The target is an ACT domain-containing protein from Tumebacillus.

Target sequence: MTHALFICCSNPVQILGPVAMSLTQEGLSMDAMTISQREELAELHLSVTGDEDAVERFRKQLQDVRGVQLATNLSTDEQGWFISSQINEVYA

Starting binder sequence: SRKTIVTLEVRHKDLRLVLTIVIIEEDGEVEVEVEVEVTDENGKPVTITVKVEKEEGGKVKIIVIVYVDGKPVMKLDHVIKVPNVTKIIVSSNQ

Computed backbone of the complex, before any changes:
């Protein structure tokens, strides 16, 4: 089972330590990682292989890192996914 | 009042999923509206289940499972921070 994780955060450098630590603690393999910077937020894409419950614990741990706005875990039998997100605020 | 729109698009094989979350803060209320649309490019029948849960720390978790021909092919666990949620409304194209 392959899991695609998508994280939006304000400080991507700050998340890298927690990523490495949590992968090790949960016994998960990371197959790929990309980081791209948008205007206000960085987008982190991770491809992770491992136990489904362990991946969900990993997502939870990352969500608690300071500056993380959202976290997504997409579970599929095959690779070949694409995830994008947009956040807009309107005041009245 | 404040309105925040979070849109997530997922493409996998012939499937396209669009998750739209509208967070409305007005008069001490925080309403979360969740809309899920899933389509197959080849017109195969697609069904979904949508579940919305609160997580500790002021988080809202949206769980979507997509079925093609009665078999689960994709599961999405999407979590955003929404402190003090008072109301949740969920809709789908299923």
């Amino acid at each position: 089972m392959t899991h695609a994780l998508f994280i939006c955060c304000s400080n991507p450098v700050q998340i890298l330590g927690p990523v490495a630590m949590s992968l090790t603690q949960e016994g998960l393999s990371m197959d790929a990682m990309t980081i791209s910077q948008r205007e206000e937020l960085a987008e982190l894409h991770l491809s992770v292989t491992g136990d489904e419950d362990a991946v969900e614990r990993f997502r939870k741990q990352l969500q608690d890192v300071r500056g993380v706005q959202l976290a997504t875990n997409l579970s599929t039998d095959e690779q070949g996914w694409f995830i994008s997100s947009q956040i807009n605020e309107v005041y009245a | 009042s404040r309105k925040t729109i979070v849109t997530l698009e997922v493409r996998h094989k012939d499937l396209r999923l669009v998750l739209t979350i509208v967070i409305i803060e007005e008069d001490g209320e925080v309403e979360v509206e969740v809309e899920v649309e899933v389509t197959d490019e080849n017109g195969k029948p697609v069904t979904i289940t949508v579940k919305v849960e609160k997580e500790e720390g002021g988080k809202v978790k949206i769980i979507v499972i997509v079925y093609v021909d009665g078999k689960p092919v994709m599961k999405l666990d999407h979590v955003i921070k929404v402190p003090n949620v008072t109301k949740i409304i969920v809709s789908s194209n299923q």

All structures and effects on binding described here are computed predictions, presumably reasonable but not measured.

In the first trial, Leu76→Gln in the binder is predicted to give far looser binding than the starting design. Leu76, on binder strand 6, rests against target Thr72 and Leu74, whereas glutamine keeps only the Leu74 contact. A polar amide is probably a poor substitute for hydrocarbon on this patch. The starting design remains the parent sequence, the one in which further mutations are made.

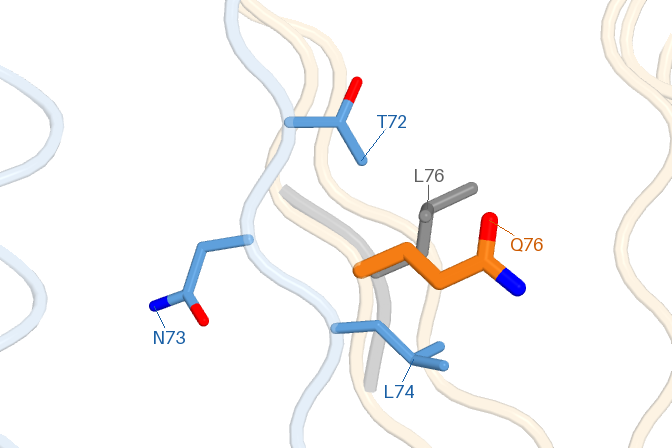
Leu76→Gln, with the old side chain in gray, the new one in orange and target Thr72, Asn73 and Leu74 in blue. These views use one predicted model apiece and draw its polar contacts as dashes; the text follows the consensus of the predictions, so the two can differ.

For Lys3→Leu/Val10→Ile, predicted affinity is sharply down. In strand 1 of the parent sequence, Lys3 pairs its backbone with target Val90, and Val10 lies against target Leu74 and Ile83. The variant cannot be placed reliably on the target, so contacts cannot explain the loss, and neither mutation can be singled out. Both are discarded.

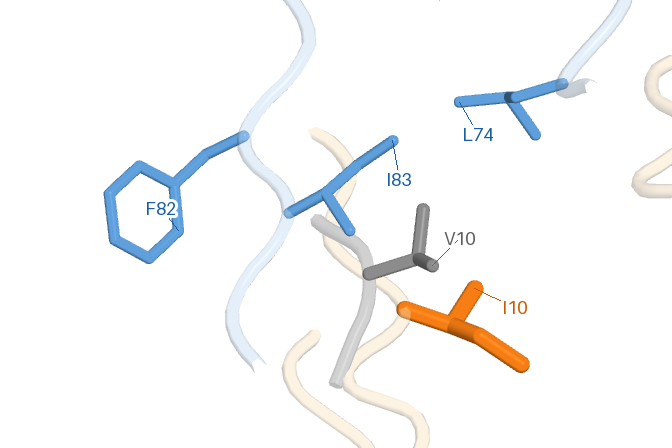
Val10→Ile, overlaid on the parent's pose, with target Leu74, Phe82 and Ile83.

Once Val79→Ser is introduced, binding is expected to increase. On strand 6, valine leans against Arg59 and Gln63 of a target helix. Serine hydrogen-bonds to both and preserves the backbone pairing with target Ala71, suggesting that a hydroxyl suits these polar neighbours better. Binder His12 and the Val73 backbone also gain hydrogen bonds to target Asp77, although binder Glu55 loses its salt bridge to Arg59. This variant becomes the parent sequence.

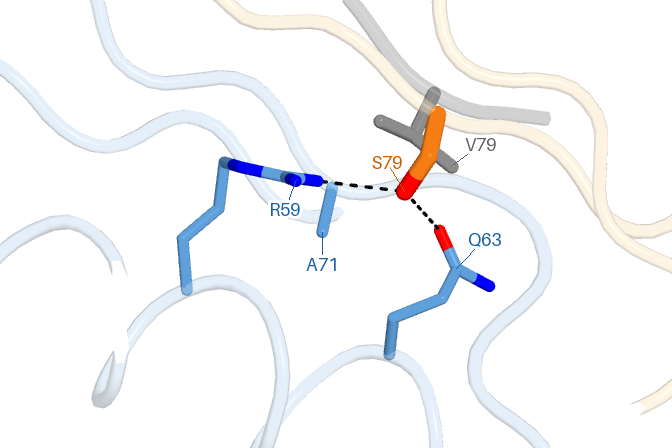
Val79→Ser beside target Arg59, Gln63 and Ala71.

Val6→Ile, compared with the new parent sequence, produces roughly equivalent modelled binding. Either side chain reaches from strand 1 to target Ile87, so the added carbon finds no new partner. Elsewhere, binder Ile80 and Lys81 lose contacts with target Leu70 and Gln69. Valine stays.

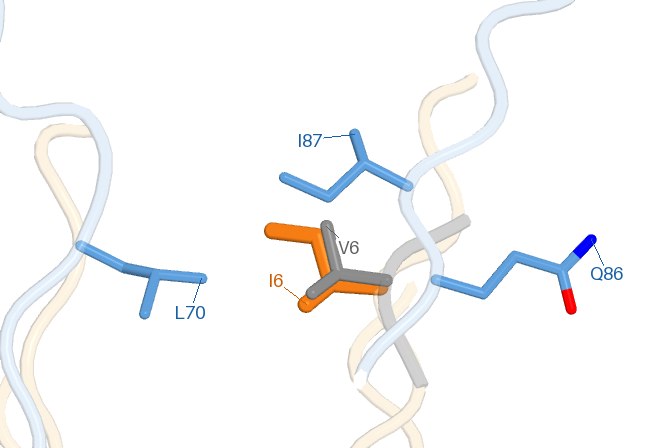
Val6→Ile near target Leu70, Gln86 and Ile87.

With Met74→Tyr, computed affinity falls steeply. Methionine on strand 6 touches target Leu74, but the tyrosine variant yields no dependable model of the complex. A rigid ring may be too bulky here, though there are no contacts to confirm it. The mutation is dropped.

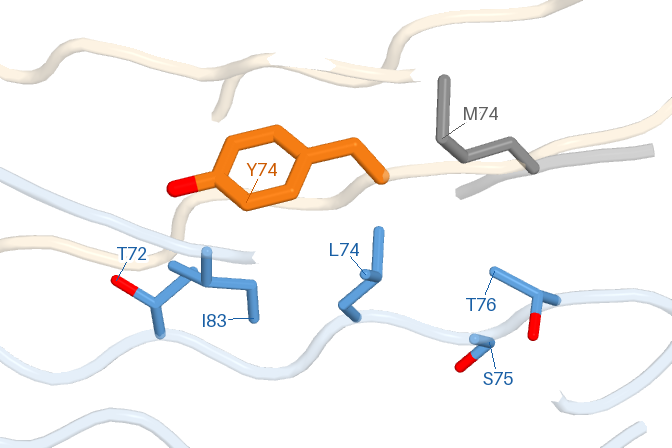
Met74→Tyr, superimposed on the parent's pose, with target Leu74, Thr76 and Ile83.

When Leu76→Ser is tried, binding is expected to decrease. Like glutamine, serine retains the contact with target Leu74 and loses Thr72. The hydrogen bonds from binder His12 and Val73 to target Asp77 also disappear. Two polar replacements of different sizes now point to a preference for hydrocarbon, and leucine is kept.

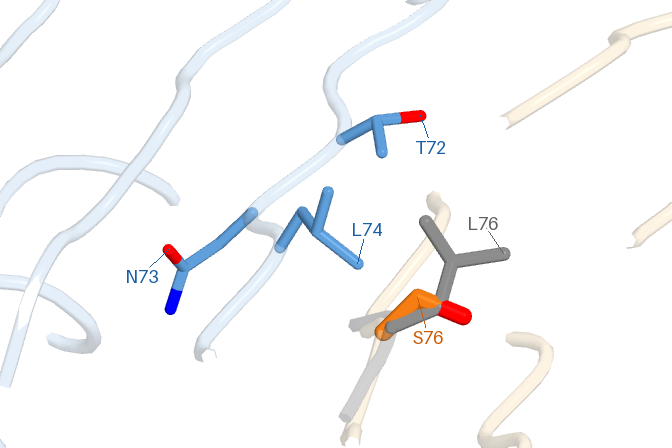
Leu76→Ser opposite target Thr72, Asn73 and Leu74.

Thr4→Val/Leu8→Asn gives looser predicted binding than the parent sequence. On strand 1, Val4 meets target Glu89, which threonine only grazes. Asn8 exchanges leucine's packing against target Phe6, Ile83 and Ser85 for a hydrogen bond to Ser85. Lost nonpolar contact is a plausible cause, but the trial does not separate the mutations. Neither is retained.

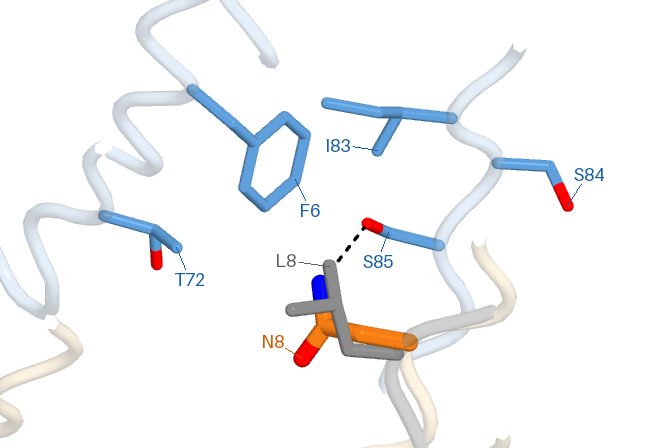
Leu8→Asn among target Phe6, Ile83 and Ser85.

For Lys61→Tyr, predicted affinity is up. Lysine on strand 5 forms a salt bridge with target Glu56 but also sits near Arg59 and Lys60 of the same helix. Tyrosine hydrogen-bonds to Glu56 and lies against Arg59, probably relieving repulsion between positive charges while preserving a polar link. Tyr61 joins the parent sequence.

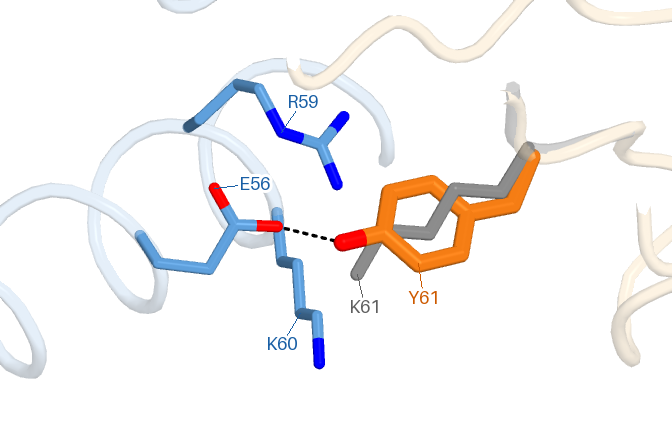
Lys61→Tyr beside target Glu56, Arg59 and Lys60.

With Lys13→Thr in place, binding is expected to decrease greatly. This binder loop lysine forms salt bridges with target Asp77 and Glu78, whereas threonine merely brushes Gln79. Binder His12 and Val73 also lose their hydrogen bonds to Asp77. The acidic target loop appears to need a long, positive side chain here, and lysine stays.

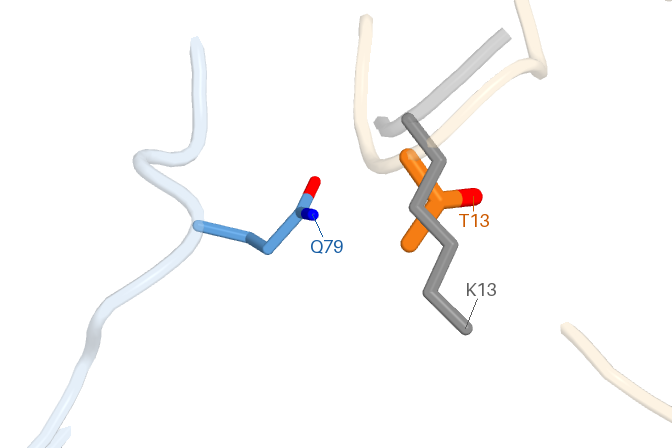
Lys13→Thr near target Gln79, with the parent binder laid onto the new pose.

Lys81→His produces about the same modelled binding as the parent sequence. From strand 6, lysine hydrogen-bonds to the target backbone at Val65 and Val68, while histidine bonds to Gln63 instead. Both maintain backbone pairing with target Gln69, and one set of polar contacts seems to compensate for the other. The mutation is not adopted.

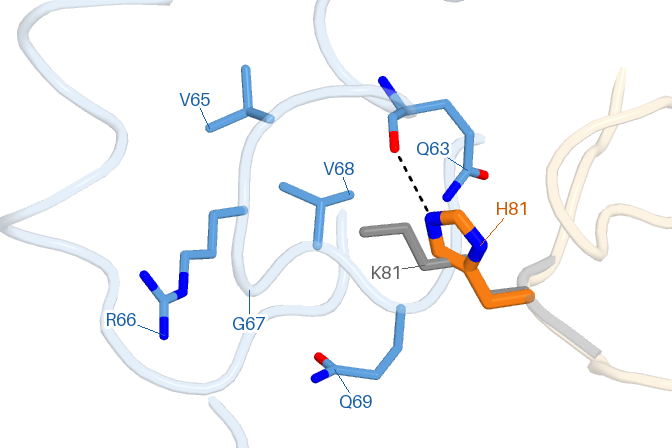
Lys81→His with target Gln63, Val65, Val68 and Gln69.

For Ser1→Asn/Leu8→Phe, computed affinity is essentially flat. Binder residue 1 scarcely reaches target Tyr91 and Ala92 in either form. Phe8 keeps leucine's contacts with target Phe6, Ile83 and Ser85 and adds Leu70. The site seems to accommodate a larger hydrophobic group, at least in this pairing, but the parent sequence is unchanged.

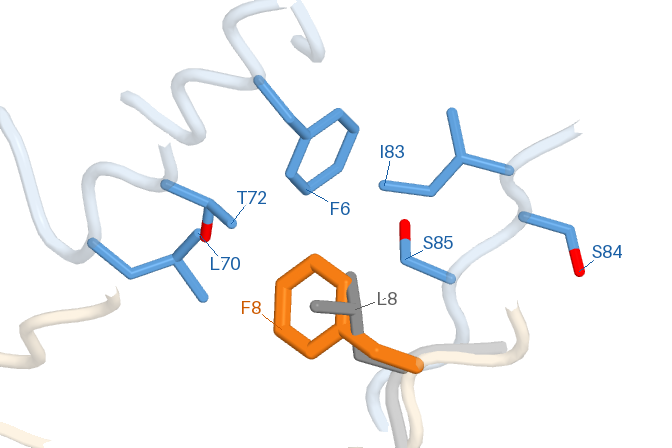
Leu8→Phe among target Phe6, Leu70, Ile83 and Ser85.

After Lys3→Arg, binding is expected to stay level. This strand 1 position meets target Val90 through a backbone hydrogen bond, which either residue can supply. Lysine is retained.

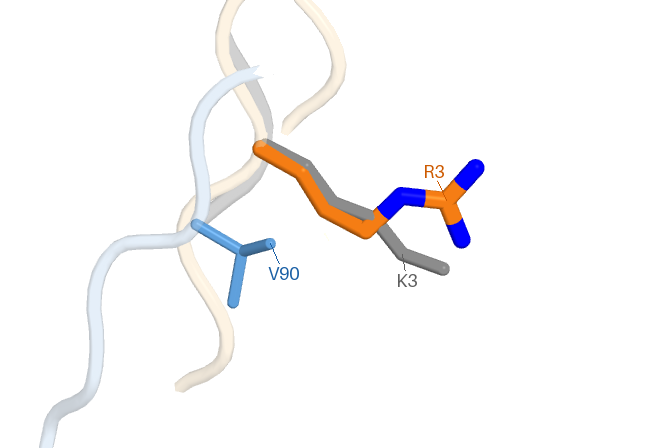
Lys3→Arg opposite target Val90.

Met74→Leu, set against the parent sequence, gives looser predicted binding. Both side chains touch target Leu74, but in the variant, binder His12, Lys13 and Val73 lose their polar links to target Asp77. Leucine's shape may disturb the fit against the adjoining target loop. Methionine remains.

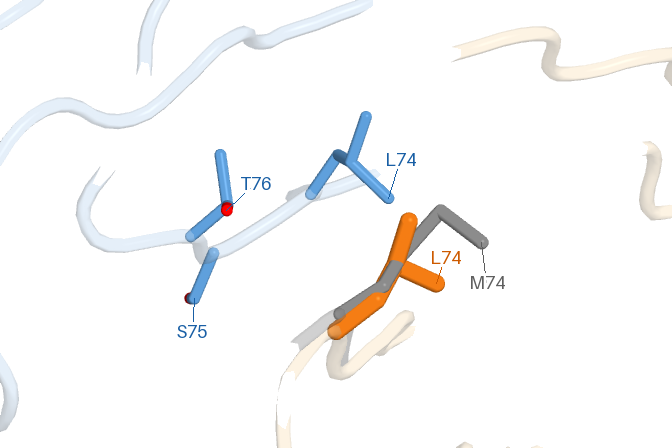
Binder Met74→Leu beside target Leu74, Ser75 and Thr76.

For Asp77→Arg on binder strand 6, predicted affinity is little changed. Aspartate lies close to the like charge of target Glu56. Arginine removes that pairing, forms a salt bridge with target Glu52 and keeps the backbone bond to Asn73. The contacts do not explain why better charge matching brings no clear gain, and the mutation is set aside.

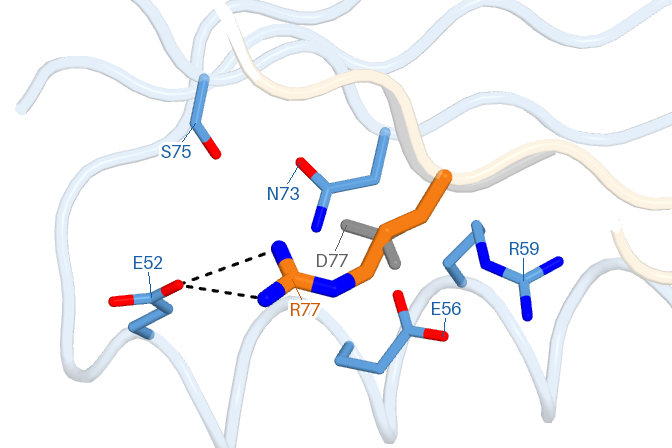
Binder Asp77→Arg with target Glu52, Glu56, Arg59 and Asn73.

Once His12→Tyr/His78→Thr is introduced, binding is expected to increase. On strand 1, Tyr12 preserves histidine's contacts with target Thr76, Asp77 and Glu78, adds packing against Trp81, and hydrogen-bonds to the backbone of Glu78 in place of Gly80. On strand 6, Thr78 keeps the contact with target Leu70 and the hydrogen bond to Thr72, against which it now also packs. Binder Val6 shifts from target Ile87 to Phe6 and Leu70. Either mutation, or both, may improve the fit, and they enter the parent sequence together.

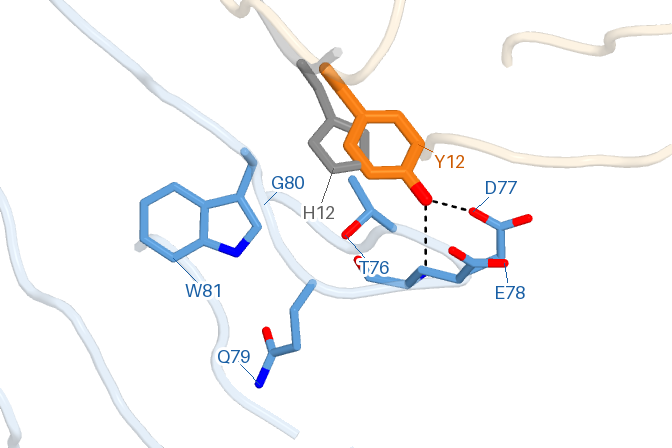
His12→Tyr alongside target Thr76, Asp77, Glu78, Gly80 and Trp81.

Val6→Ile, tried in this new parent sequence, again produces equivalent modelled binding. The target partners are now Phe6 and Leu70, and both side chains reach them. Valine appears sufficient for this hydrophobic patch and is kept.

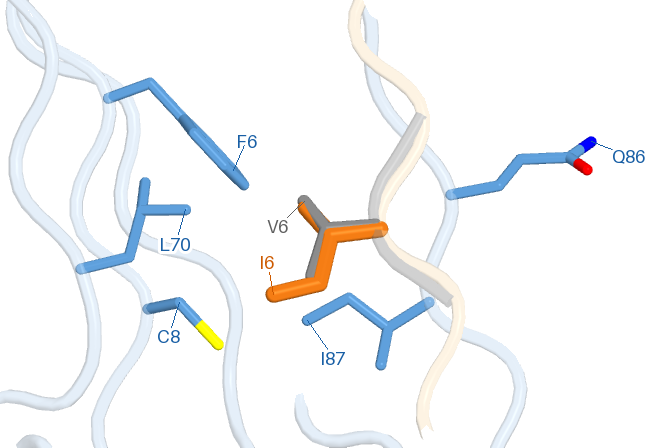
Val6→Ile near target Phe6, Cys8 and Leu70.

With Arg2→Lys, computed affinity holds steady. Each residue extends from strand 1 to form a salt bridge with target Glu89 and lie along Tyr91, so a positive charge on a long stem seems to serve in either form. Arginine stays.

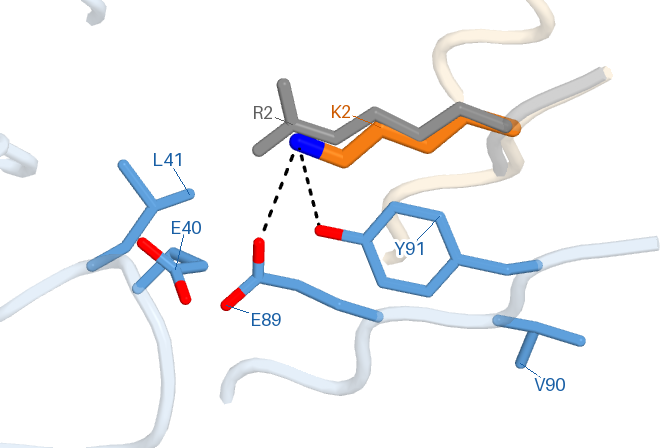
Arg2→Lys beside target Glu89 and Tyr91.

When Met74→Ile/Ile80→Val is tried, binding is expected to remain about level. On strand 6, Ile74 only skims target Leu74 and Thr76, where methionine packs closely, while Val80 preserves the contact with target Leu70. Binder Leu76 gains a contact with target Thr72, which may offset the loss, though the separate effects are unknown. Neither mutation is carried forward.

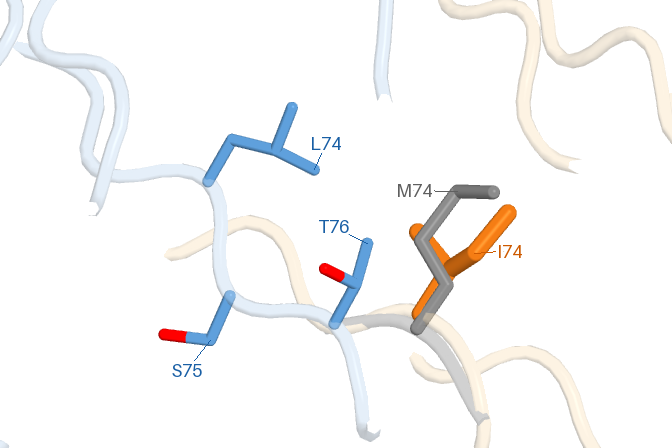
Met74→Ile opposite target Leu74, Ser75 and Thr76.

The best design carries His12→Tyr/Lys61→Tyr/His78→Thr/Val79→Ser. It is predicted to bind far better than the starting design, and its interface is modelled with confidence.

Final binder sequence: SRKTIVTLEVRYKDLRLVLTIVIIEEDGEVEVEVEVEVTDENGKPVTITVKVEKEEGGKVYIIVIVYVDGKPVMKLDTSIKVPNVTKIIVSSNQ

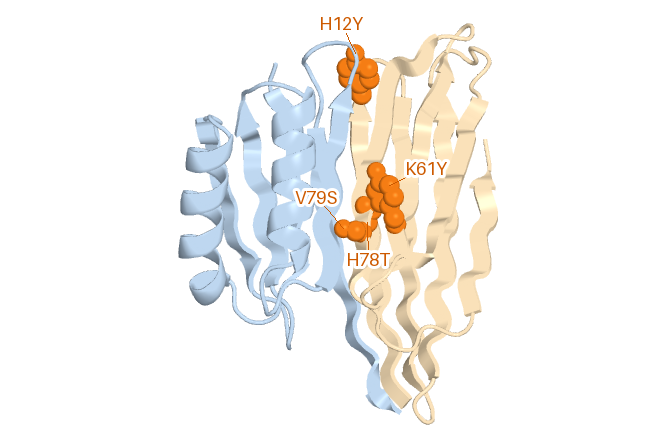
The whole final complex, with the target in pale blue, the binder in pale orange and the side chains that differ from the start as orange spheres.

The predictions favor a binder that pairs two strands with the target backbone: strand 1 along target Phe82 to Ala92, and strand 6 along target Gln69 to Asp77. Hydrophobic side chains at binder positions 6, 8, 10, 76 and 80 cover target Phe6, Leu70, Leu74 and Ile83. At the acidic target loop, the preferred arrangement has a positive residue at binder position 13 and intact bonds to target Asp77. Binder Tyr12 against this loop and Thr78 against target Thr72 are supported as a pair. Toward the target helix, the models favor neutral hydrogen-bonding residues, serine at 79 and tyrosine at 61, although Tyr61 is not among the contacts of the final model.

The predictions argue against polar residues at binder position 76 and probably 8, against removing Lys13, and against combining Leu3 with Ile10. Methionine is the safest choice at 74, where tyrosine and leucine fare worse and isoleucine is tolerated alongside Val80. Conservative exchanges at positions 2, 3 and 6 are expected to make little difference.